Mutating a nanobody against protein acetyllysine N-acetyltransferase

The starting design is a nanobody modelled against protein acetyllysine N-acetyltransferase. Every structure and outcome here is computed, and none rests on a binding measurement. Residues are numbered sequentially along each chain, not by an antibody scheme.

Target: MQEWEKALAEAVRLLHNARYVVALVGAGLSQESGIPTFRGPGGLWTRYGEPPMDGYQRFLRDPRAYWEEQLRQETAGPRAELMQAIAQARPNPGHLALVDLERRGVLKCTITQNVDNLHREAGSQRLIEIHGNRTLLRCISCGLRLPRKEFVVREIPPHCPECGGIIKGDGVMFGEPIPKEWLEACYAETARCDCMLLIGTSGTVYPAAGFPQIVKMRGGSLIEFNPLETHLTPLCDVVVRASAAVALPRLVQMLSAEG

Starting nanobody: QVQLQESGGGLVQAGGSLRLSCAASGSIENINNRGWYRQAPGKEREFVATINKGGRINYADSVKGRFTISRDNAKNTVYLQMNSLKPEDTAVYYCAVRERLDIYSPEYKRYWGQGTQVTVSS

The predicted pose of the binder on its target:
Amino acid sequence: MQEWEKALAEAVRLLHNARYVVALVGAGLSQESGIPTFRGPGGLWTRYGEPPMDGYQRFLRDPRAYWEEQLRQETAGPRAELMQAIAQARPNPGHLALVDLERRGVLKCTITQNVDNLHREAGSQRLIEIHGNRTLLRCISCGLRLPRKEFVVREIPPHCPECGGIIKGDGVMFGEPIPKEWLEACYAETARCDCMLLIGTSGTVYPAAGFPQIVKMRGGSLIEFNPLETHLTPLCDVVVRASAAVALPRLVQMLSAEG
Amino acid sequence: QVQLQESGGGLVQAGGSLRLSCAASGSIENINNRGWYRQAPGKEREFVATINKGGRINYADSVKGRFTISRDNAKNTVYLQMNSLKPEDTAVYYCAVRERLDIYSPEYKRYWGQGTQVTVSS
């Protein structure tokens, strides 16, 4: 009876005909696990102010100041709030449904804009975190990524144990280019993709917002999972107006019933 | 599995030169970073020089201008040319590689050679 359940029947038909399905995931999925958004009503940047647009350049000029501030904010402020939310959050049924689709061979790759580690906690294997992972650190010289919780800060700024380079949080900052290998992998997955699931994403943050257009230009299909209309909605072949934590498990059930 | 074969160490007078070589074999298609590290008696192992797959090179400050890292991709070999050697350069030199970062996983694996002694007499 519900309209979004009728849309899922069309999604099932598209998925049966698809050869290479990729998911593009945004903040909408993480919000259902209790992760605050950055922008919008109640968002971290709305409440605390946005980071500067040249934040990465400021970091490069003074990595000591960056680290002193990061360490000072471990217990209070926007960084502490986000990291506490990440520590307390658990994968929701939407995350688990994506893992199930991957296990079945239906879903070939997940590209997530989220930085909360929840896809990895859920068990996703072929996952590209295009904006990095806030539970990790990254060396800007050699690209080494390592868990923050396993890294002891013995000097400020800390240095990469492998190459002596400067370490920062893994998350991509304003003004920071996305690591070349991550972006190339995203374009490679997009080029193979003939059906893209758009999950909890508004279509406003580039370059990720451009991936659905590439799929469409190559003759592929787009399936949107979002309770609200987005900039991507006019491009979509199927639109599921429900939360991903509800609709994705239902999609998995419908795929199983047809087998 | 990656195997590393080091060569080129030895005894040399201060001001002299040595060239170290490190040939990699085995499952080498995922090797991203290749580098040289050294450990003097009673000290921690320290970074000397690295070269990544894209050709980016980094040197420790203590060797910059005197040491040159290079590679021969056809032979899967990395070299360390050490010029203007000082007694402070005396150490066991280790070749190491890092398995190329899998963009789907943040985990990595590092492989070490057995080390070659470099001794610089005054």

The nanobody sits across two patches. At one, its framework residues Tyr37 and Phe47 and CDR3 residues Arg98, Tyr108 and Arg110 meet the target's Cys142, Leu144, Glu162 and Cys163. At the other, CDR3 residues Ile103, Tyr104 and Pro106 lie against the target's strand from Arg126 to Ile128 and nearby helices. Mutations are always in the nanobody. Each variant is compared with the parent sequence, the highest-ranked design up to that point.

1. What does Thr50Asn/Arg98Ile/Tyr108Phe do? Prediction: the variant ranks far worse, and no reliable complex emerges. In the parent, Arg98 forms a salt bridge with target Glu162 and a hydrogen bond to the Cys142 backbone, neither of which an isoleucine side chain can make. Tyr108 rests on target Leu144, and Thr50 in CDR2 only grazes Glu162 and Cys163. Losing the arginine is a plausible cost, but the mutations cannot be judged separately here.

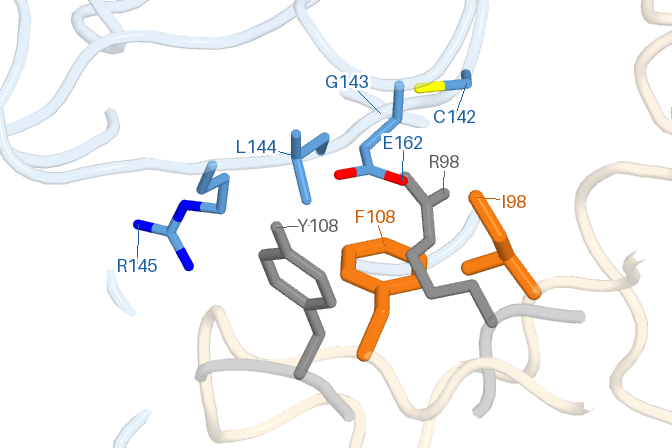
Tyr108Phe and Arg98Ile near target Cys142, Leu144 and Glu162, with old side chains gray, new ones orange and target residues blue. Here and below, any dashes link polar atoms that lie close in one sampled model; only those that persist from model to model count as bonds in the text.

2. How does Tyr108Phe fare alone? Prediction: binding is weaker, and the nanobody's placement becomes uncertain. Phenylalanine keeps the ring that lies against target Leu144 and lacks only the hydroxyl. That suggests a role for the hydroxyl, though the parent's contacts do not reveal one.

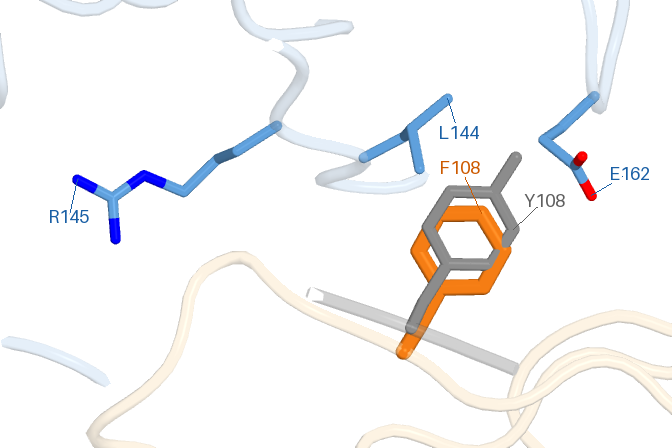
Tyr108Phe with target Leu144, Arg145 and Glu162.

3. What about the same exchange elsewhere in CDR3, Tyr104Phe? Prediction: the ranking is essentially unchanged, and the parent stays. Hydrogen bonds to target Arg126 and Glu189 disappear, but the ring still covers Arg126, Leu127 and Ile128, and the backbone still bonds to Arg120. Nanobody Arg98 also settles against Cys142. The hydroxyl at 104 appears dispensable.

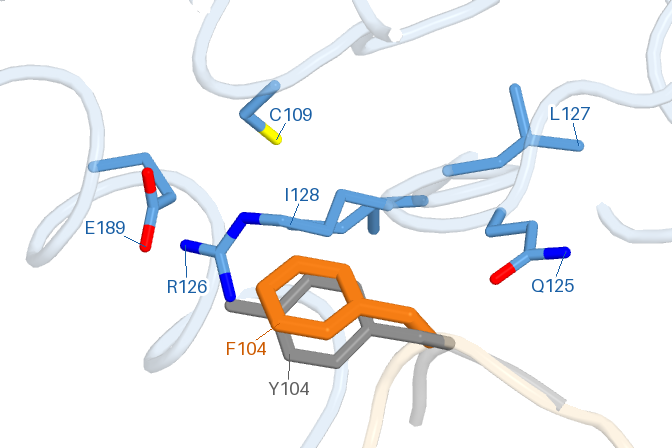
Tyr104Phe with target Arg126, Leu127, Ile128 and Glu189.

4. Where does Tyr104Thr/Ser105Glu rank? Prediction: it falls far behind, without a dependable binding arrangement. Threonine is probably too small to cover the target strand as tyrosine does. Glutamate adds a negative charge where serine only brushes target Arg120. Either mutation could contribute.

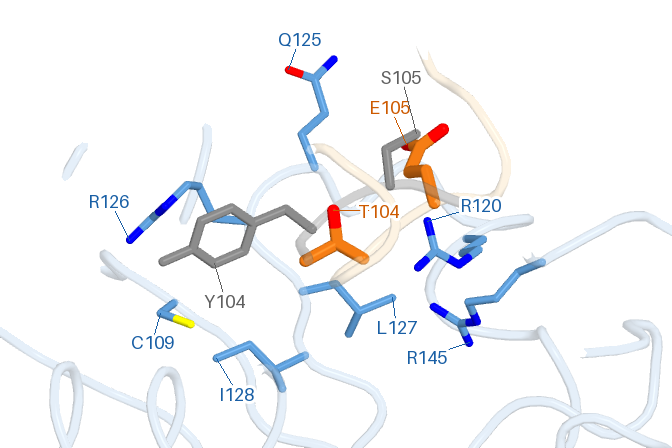
Tyr104Thr/Ser105Glu with target Arg120 and Gln125 through Ile128.

5. What follows from Asn52Thr/Pro106Tyr? Prediction: the pair is favored by the calculation and becomes the parent sequence. Tyr106 keeps proline's contacts with target Arg120, Leu136 and Arg145 and reaches Pro147 as well. In CDR2, Thr52 lightly meets Cys142 in addition to Ser141, while Arg56 comes to rest on Ser141. A broad ring suits leucine, proline and the long stems of arginines, so Tyr106 is a likely contributor, although neither mutation is tested alone.

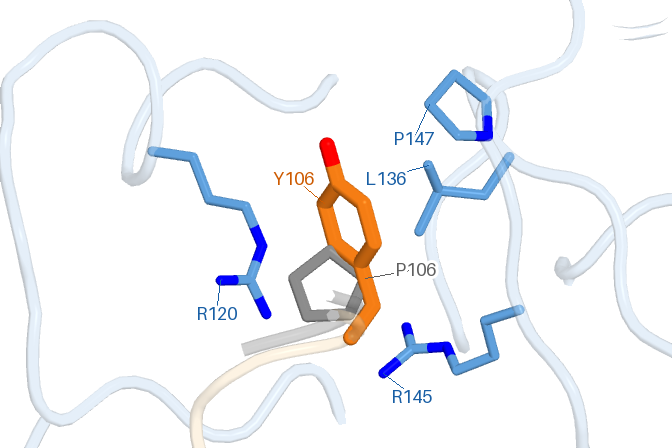
Pro106Tyr with target Arg120, Leu136, Arg145 and Pro147.

6. How does Arg56Leu/Ser105Asp/Tyr108Arg compare? Prediction: it ranks far worse, and the model cannot place it with confidence. The mutations replace the arginine beside target Ser141, put an acid near Arg120 and swap the ring on Leu144 for a charged chain. Variant 2 makes position 108 a suspect, but the other two may share the cost.

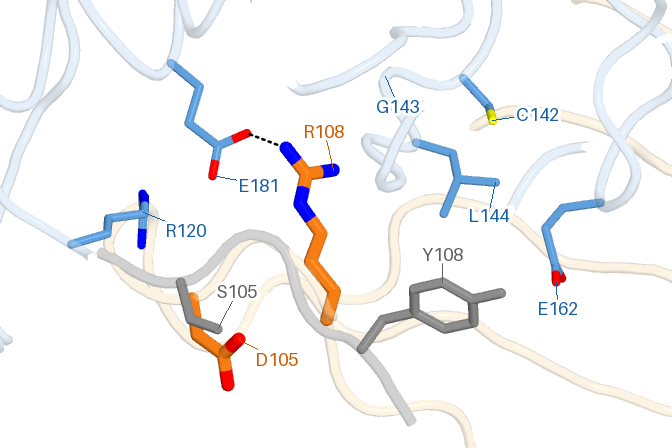
Tyr108Arg and Ser105Asp with target Arg120, Leu144 and Glu162.

7. What is the effect of Arg98Leu/Tyr108Lys? Prediction: binding is weaker, though the nanobody still docks. Lys108 maintains contact with target Leu144. Leu98, however, gives up the Glu162 salt bridge, the Cys142 hydrogen bond and its own contact with Leu144, and nanobody Tyr37 no longer presses against Glu162. New hydrogen bonds from nanobody Asn32 and Arg56 to the target backbone apparently do not compensate.

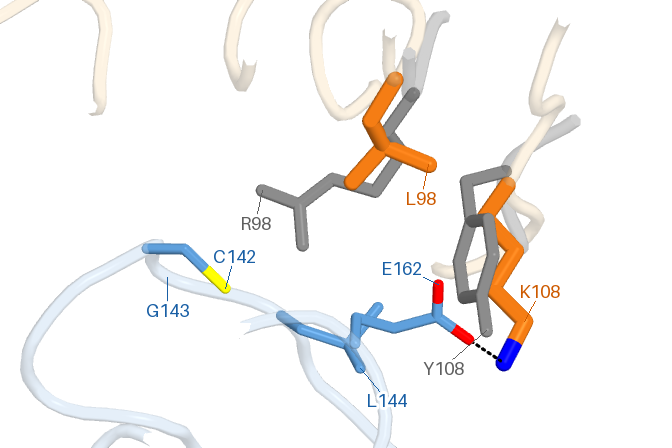
Arg98Leu/Tyr108Lys with target Cys142, Leu144 and Glu162.

8. And Arg98Ser/Ile103Leu? Prediction: this variant comes out behind. Short, neutral Ser98 scarcely reaches target Glu162, and Tyr37 again loosens there. Leu103 keeps the helix contacts with target Glu181 and Ala185 but loses Trp182. Nanobody Asn32 and Asn58 gain contacts with Cys142 and Gly164, respectively. Every replacement of Arg98 has accompanied a drop, which suggests its reach and charge matter, though it is never mutated alone.

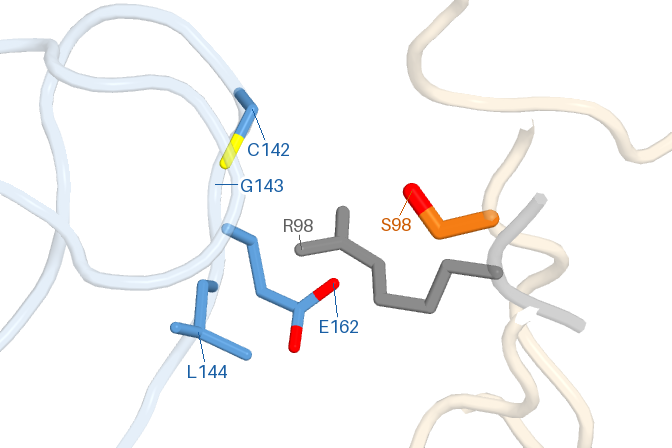
Arg98Ser with target Cys142, Leu144 and Glu162.

9. What happens with Tyr104Ile/Tyr108Phe? Prediction: the calculation strongly disfavors it and finds no trustworthy fit. Tyr108Phe is already costly alone, on the earlier parent. The larger fall here suggests that branched isoleucine also substitutes poorly for the flat ring on target Arg126, Leu127 and Ile128.

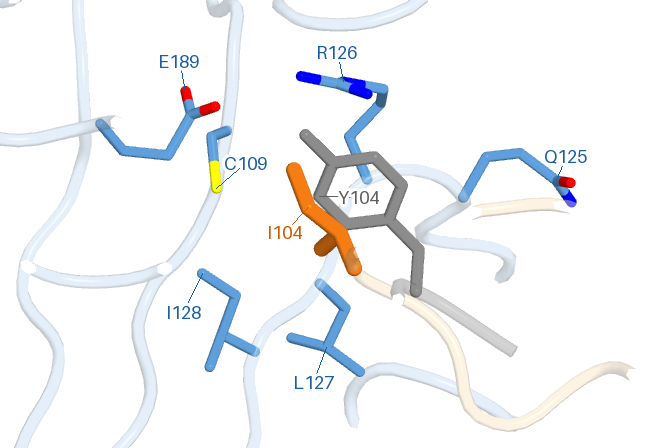
Tyr104Ile with target Arg126, Leu127, Ile128 and Glu189.

10. What does Arg100Asn do in CDR3? Prediction: the variant ranks level with the parent and is not kept. Arg100 only skims target Glu181, and asparagine makes no lasting contact. Despite their opposite charges, the arginine and glutamate seem to gain little from each other.

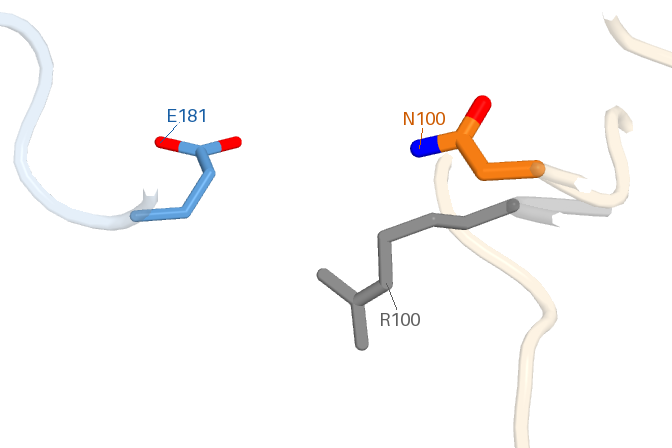
Arg100Asn with target Glu181.

11. How does Thr50Asn fare by itself? Prediction: it ranks worse. In this parent, Thr50 sits against target Cys163, whereas asparagine only brushes Cys142 and Cys163. Nanobody Phe47 also loses contact with Gly164. Threonine's compact, partly nonpolar shape probably fits this loop better than an amide.

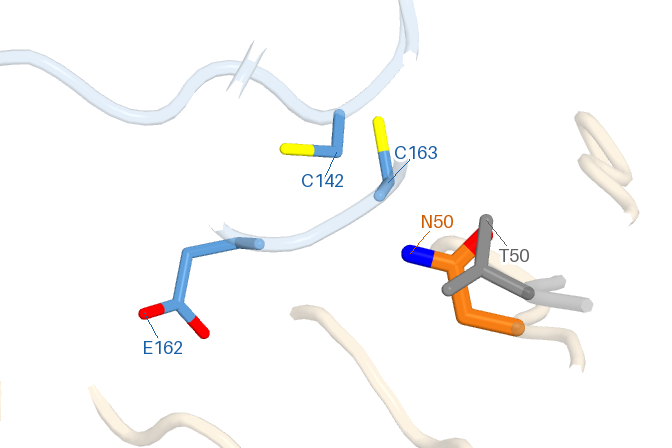
Thr50Asn with target Cys142, Glu162 and Cys163.

12. Where does Tyr104Leu land? Prediction: binding is much weaker, with no convincing docked structure. This single mutation removes the ring from target Arg126, Leu127 and Ile128. Phenylalanine lacks the same side-chain hydrogen bonds yet is tolerated, so the position appears to need an aromatic face, and hydrophobicity alone is not enough.

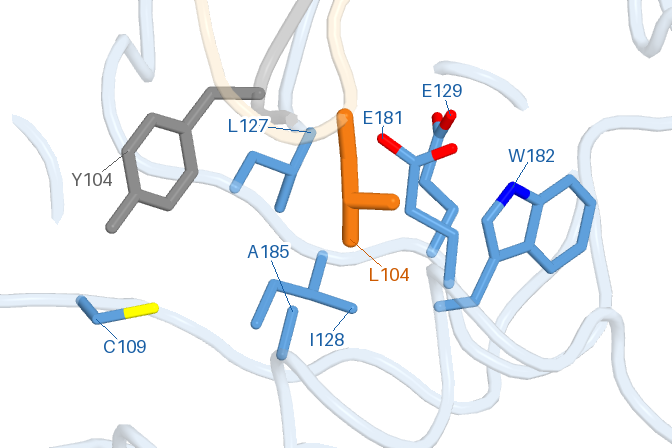
Tyr104Leu with target Leu127, Ile128, Trp182 and Ala185.

13. What comes of Arg56Tyr in CDR2? Prediction: there is no appreciable difference, so Arg56 remains. Tyrosine leans on target Ser141 as arginine does, suggesting that this contact needs no positive charge.

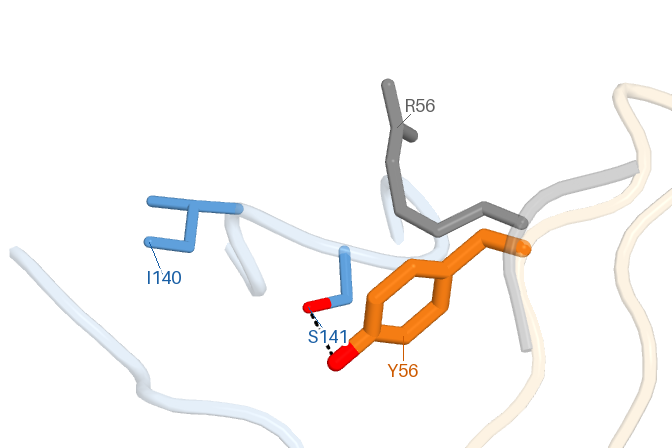
Arg56Tyr with target Ile140 and Ser141.

14. How does Arg100Leu compare? Prediction: it comes out ahead and is the new parent sequence. Leucine has no persistent contact with the target. Elsewhere, nanobody Arg56 gains a hydrogen bond to the Ile140 backbone, and Arg98 lies less closely against Glu162. These contacts do not readily explain the gain. Nor does removing the charge, since Arg100Asn is neutral, so an effect on the shape of CDR3 is one possibility.

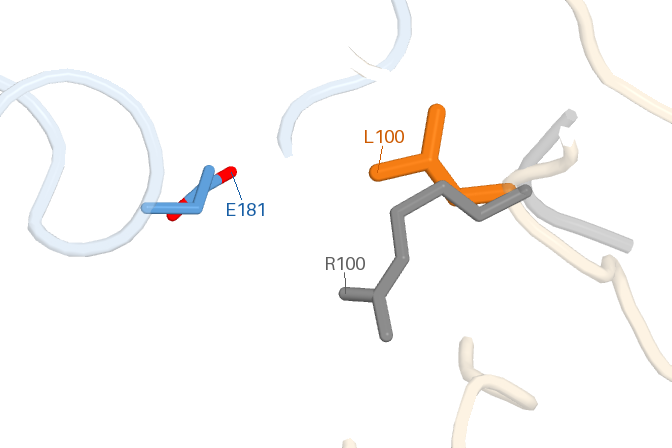
Arg100Leu with target Glu181.

15. What does Asn33Leu do in CDR1? Prediction: binding is stronger, and the mutation is carried forward. Asn33 touches target Cys142 and hydrogen-bonds to Glu162. Leucine gives up that bond but nestles against Cys142, Glu162 and Cys163, while nanobody Thr50 loses a hydrogen bond to the Cys163 backbone. Nonpolar contact with the cysteines seems to outweigh the lost bonds.

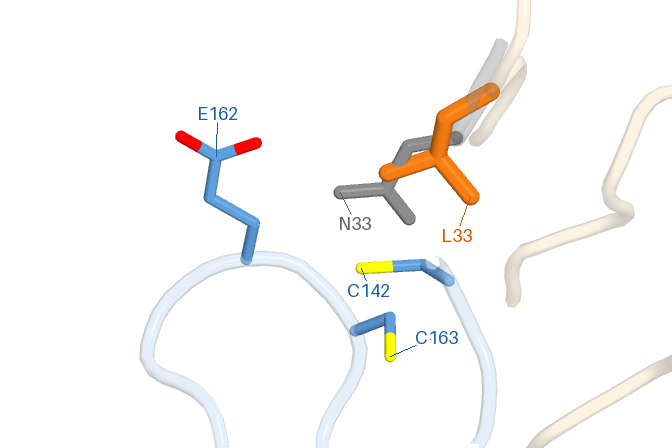
Asn33Leu with target Cys142, Glu162 and Cys163.

16. What is the result of Arg56Ile/Ser105Arg/Glu107Arg? Prediction: the variant ranks better and replaces the parent. Ile56 stays against target Ser141 but loses the bond to Ile140. Where serine only grazes Arg120, the longer Arg105 lies along target Gln125 and hydrogen-bonds to it. Position 107 has no stable target contact before or after. Nanobody Thr50 regains its bond to Cys163, and Tyr104 moves against Glu189. Arg105 offers the most direct explanation, but its share is not isolated.

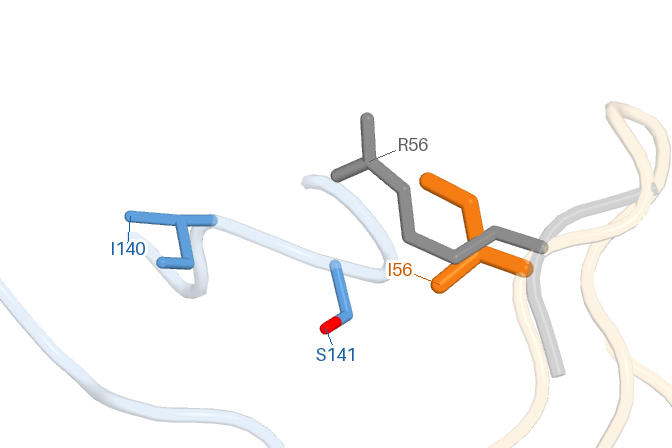
Arg56Ile with target Ile140 and Ser141.

Variant 16 is the best design overall and ranks far above the start in the prediction. It carries Asn33Leu/Asn52Thr/Arg56Ile/Arg100Leu/Ser105Arg/Pro106Tyr/Glu107Arg, and its interface is modelled with confidence.

Final nanobody: QVQLQESGGGLVQAGGSLRLSCAASGSIENINLRGWYRQAPGKEREFVATITKGGIINYADSVKGRFTISRDNAKNTVYLQMNSLKPEDTAVYYCAVRELLDIYRYRYKRYWGQGTQVTVSS

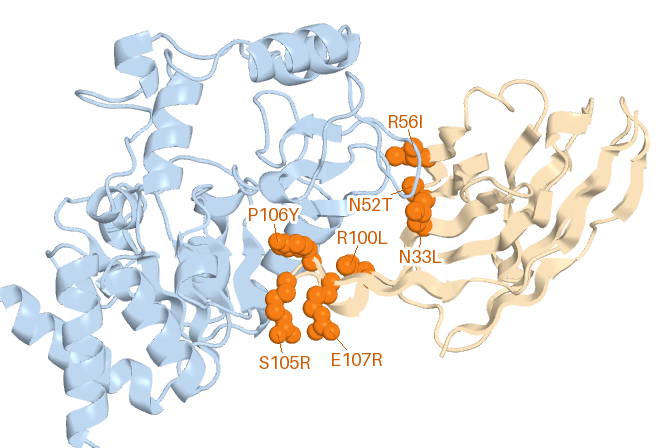
The final complex, with the target pale blue, the nanobody pale orange and side chains that differ from the start as orange spheres.

Against this target, the predictions favor a binder that holds both patches. On the Arg126 to Ile128 strand, they favor an aromatic ring at nanobody position 104, with the hydroxyl optional. Beside it, Ile103 meets the target's Glu181 and Trp182. Tyr106 over target Leu136 and Arg145, and Arg105 reaching Gln125, both belong to favored combinations.

At the target's cysteine loops, the predictions favor nonpolar leucine at 33 and compact threonine at 50, supported by framework Tyr37 and Phe47. They point to keeping Arg98 to bridge target Glu162 and the Cys142 backbone. They also favor Tyr108 on Leu144, where the final model adds a hydrogen bond to the Arg145 backbone that may account for the preference over phenylalanine. Position 56 accepts varied side chains, and leucine is favored at 100 without a clear contact.

The mutations to avoid, by these calculations, are a nonaromatic residue at 104, phenylalanine at 108 and asparagine at 50. Replacing Arg98 or placing an acid at 105 also looks risky, though that evidence comes only from combined mutations.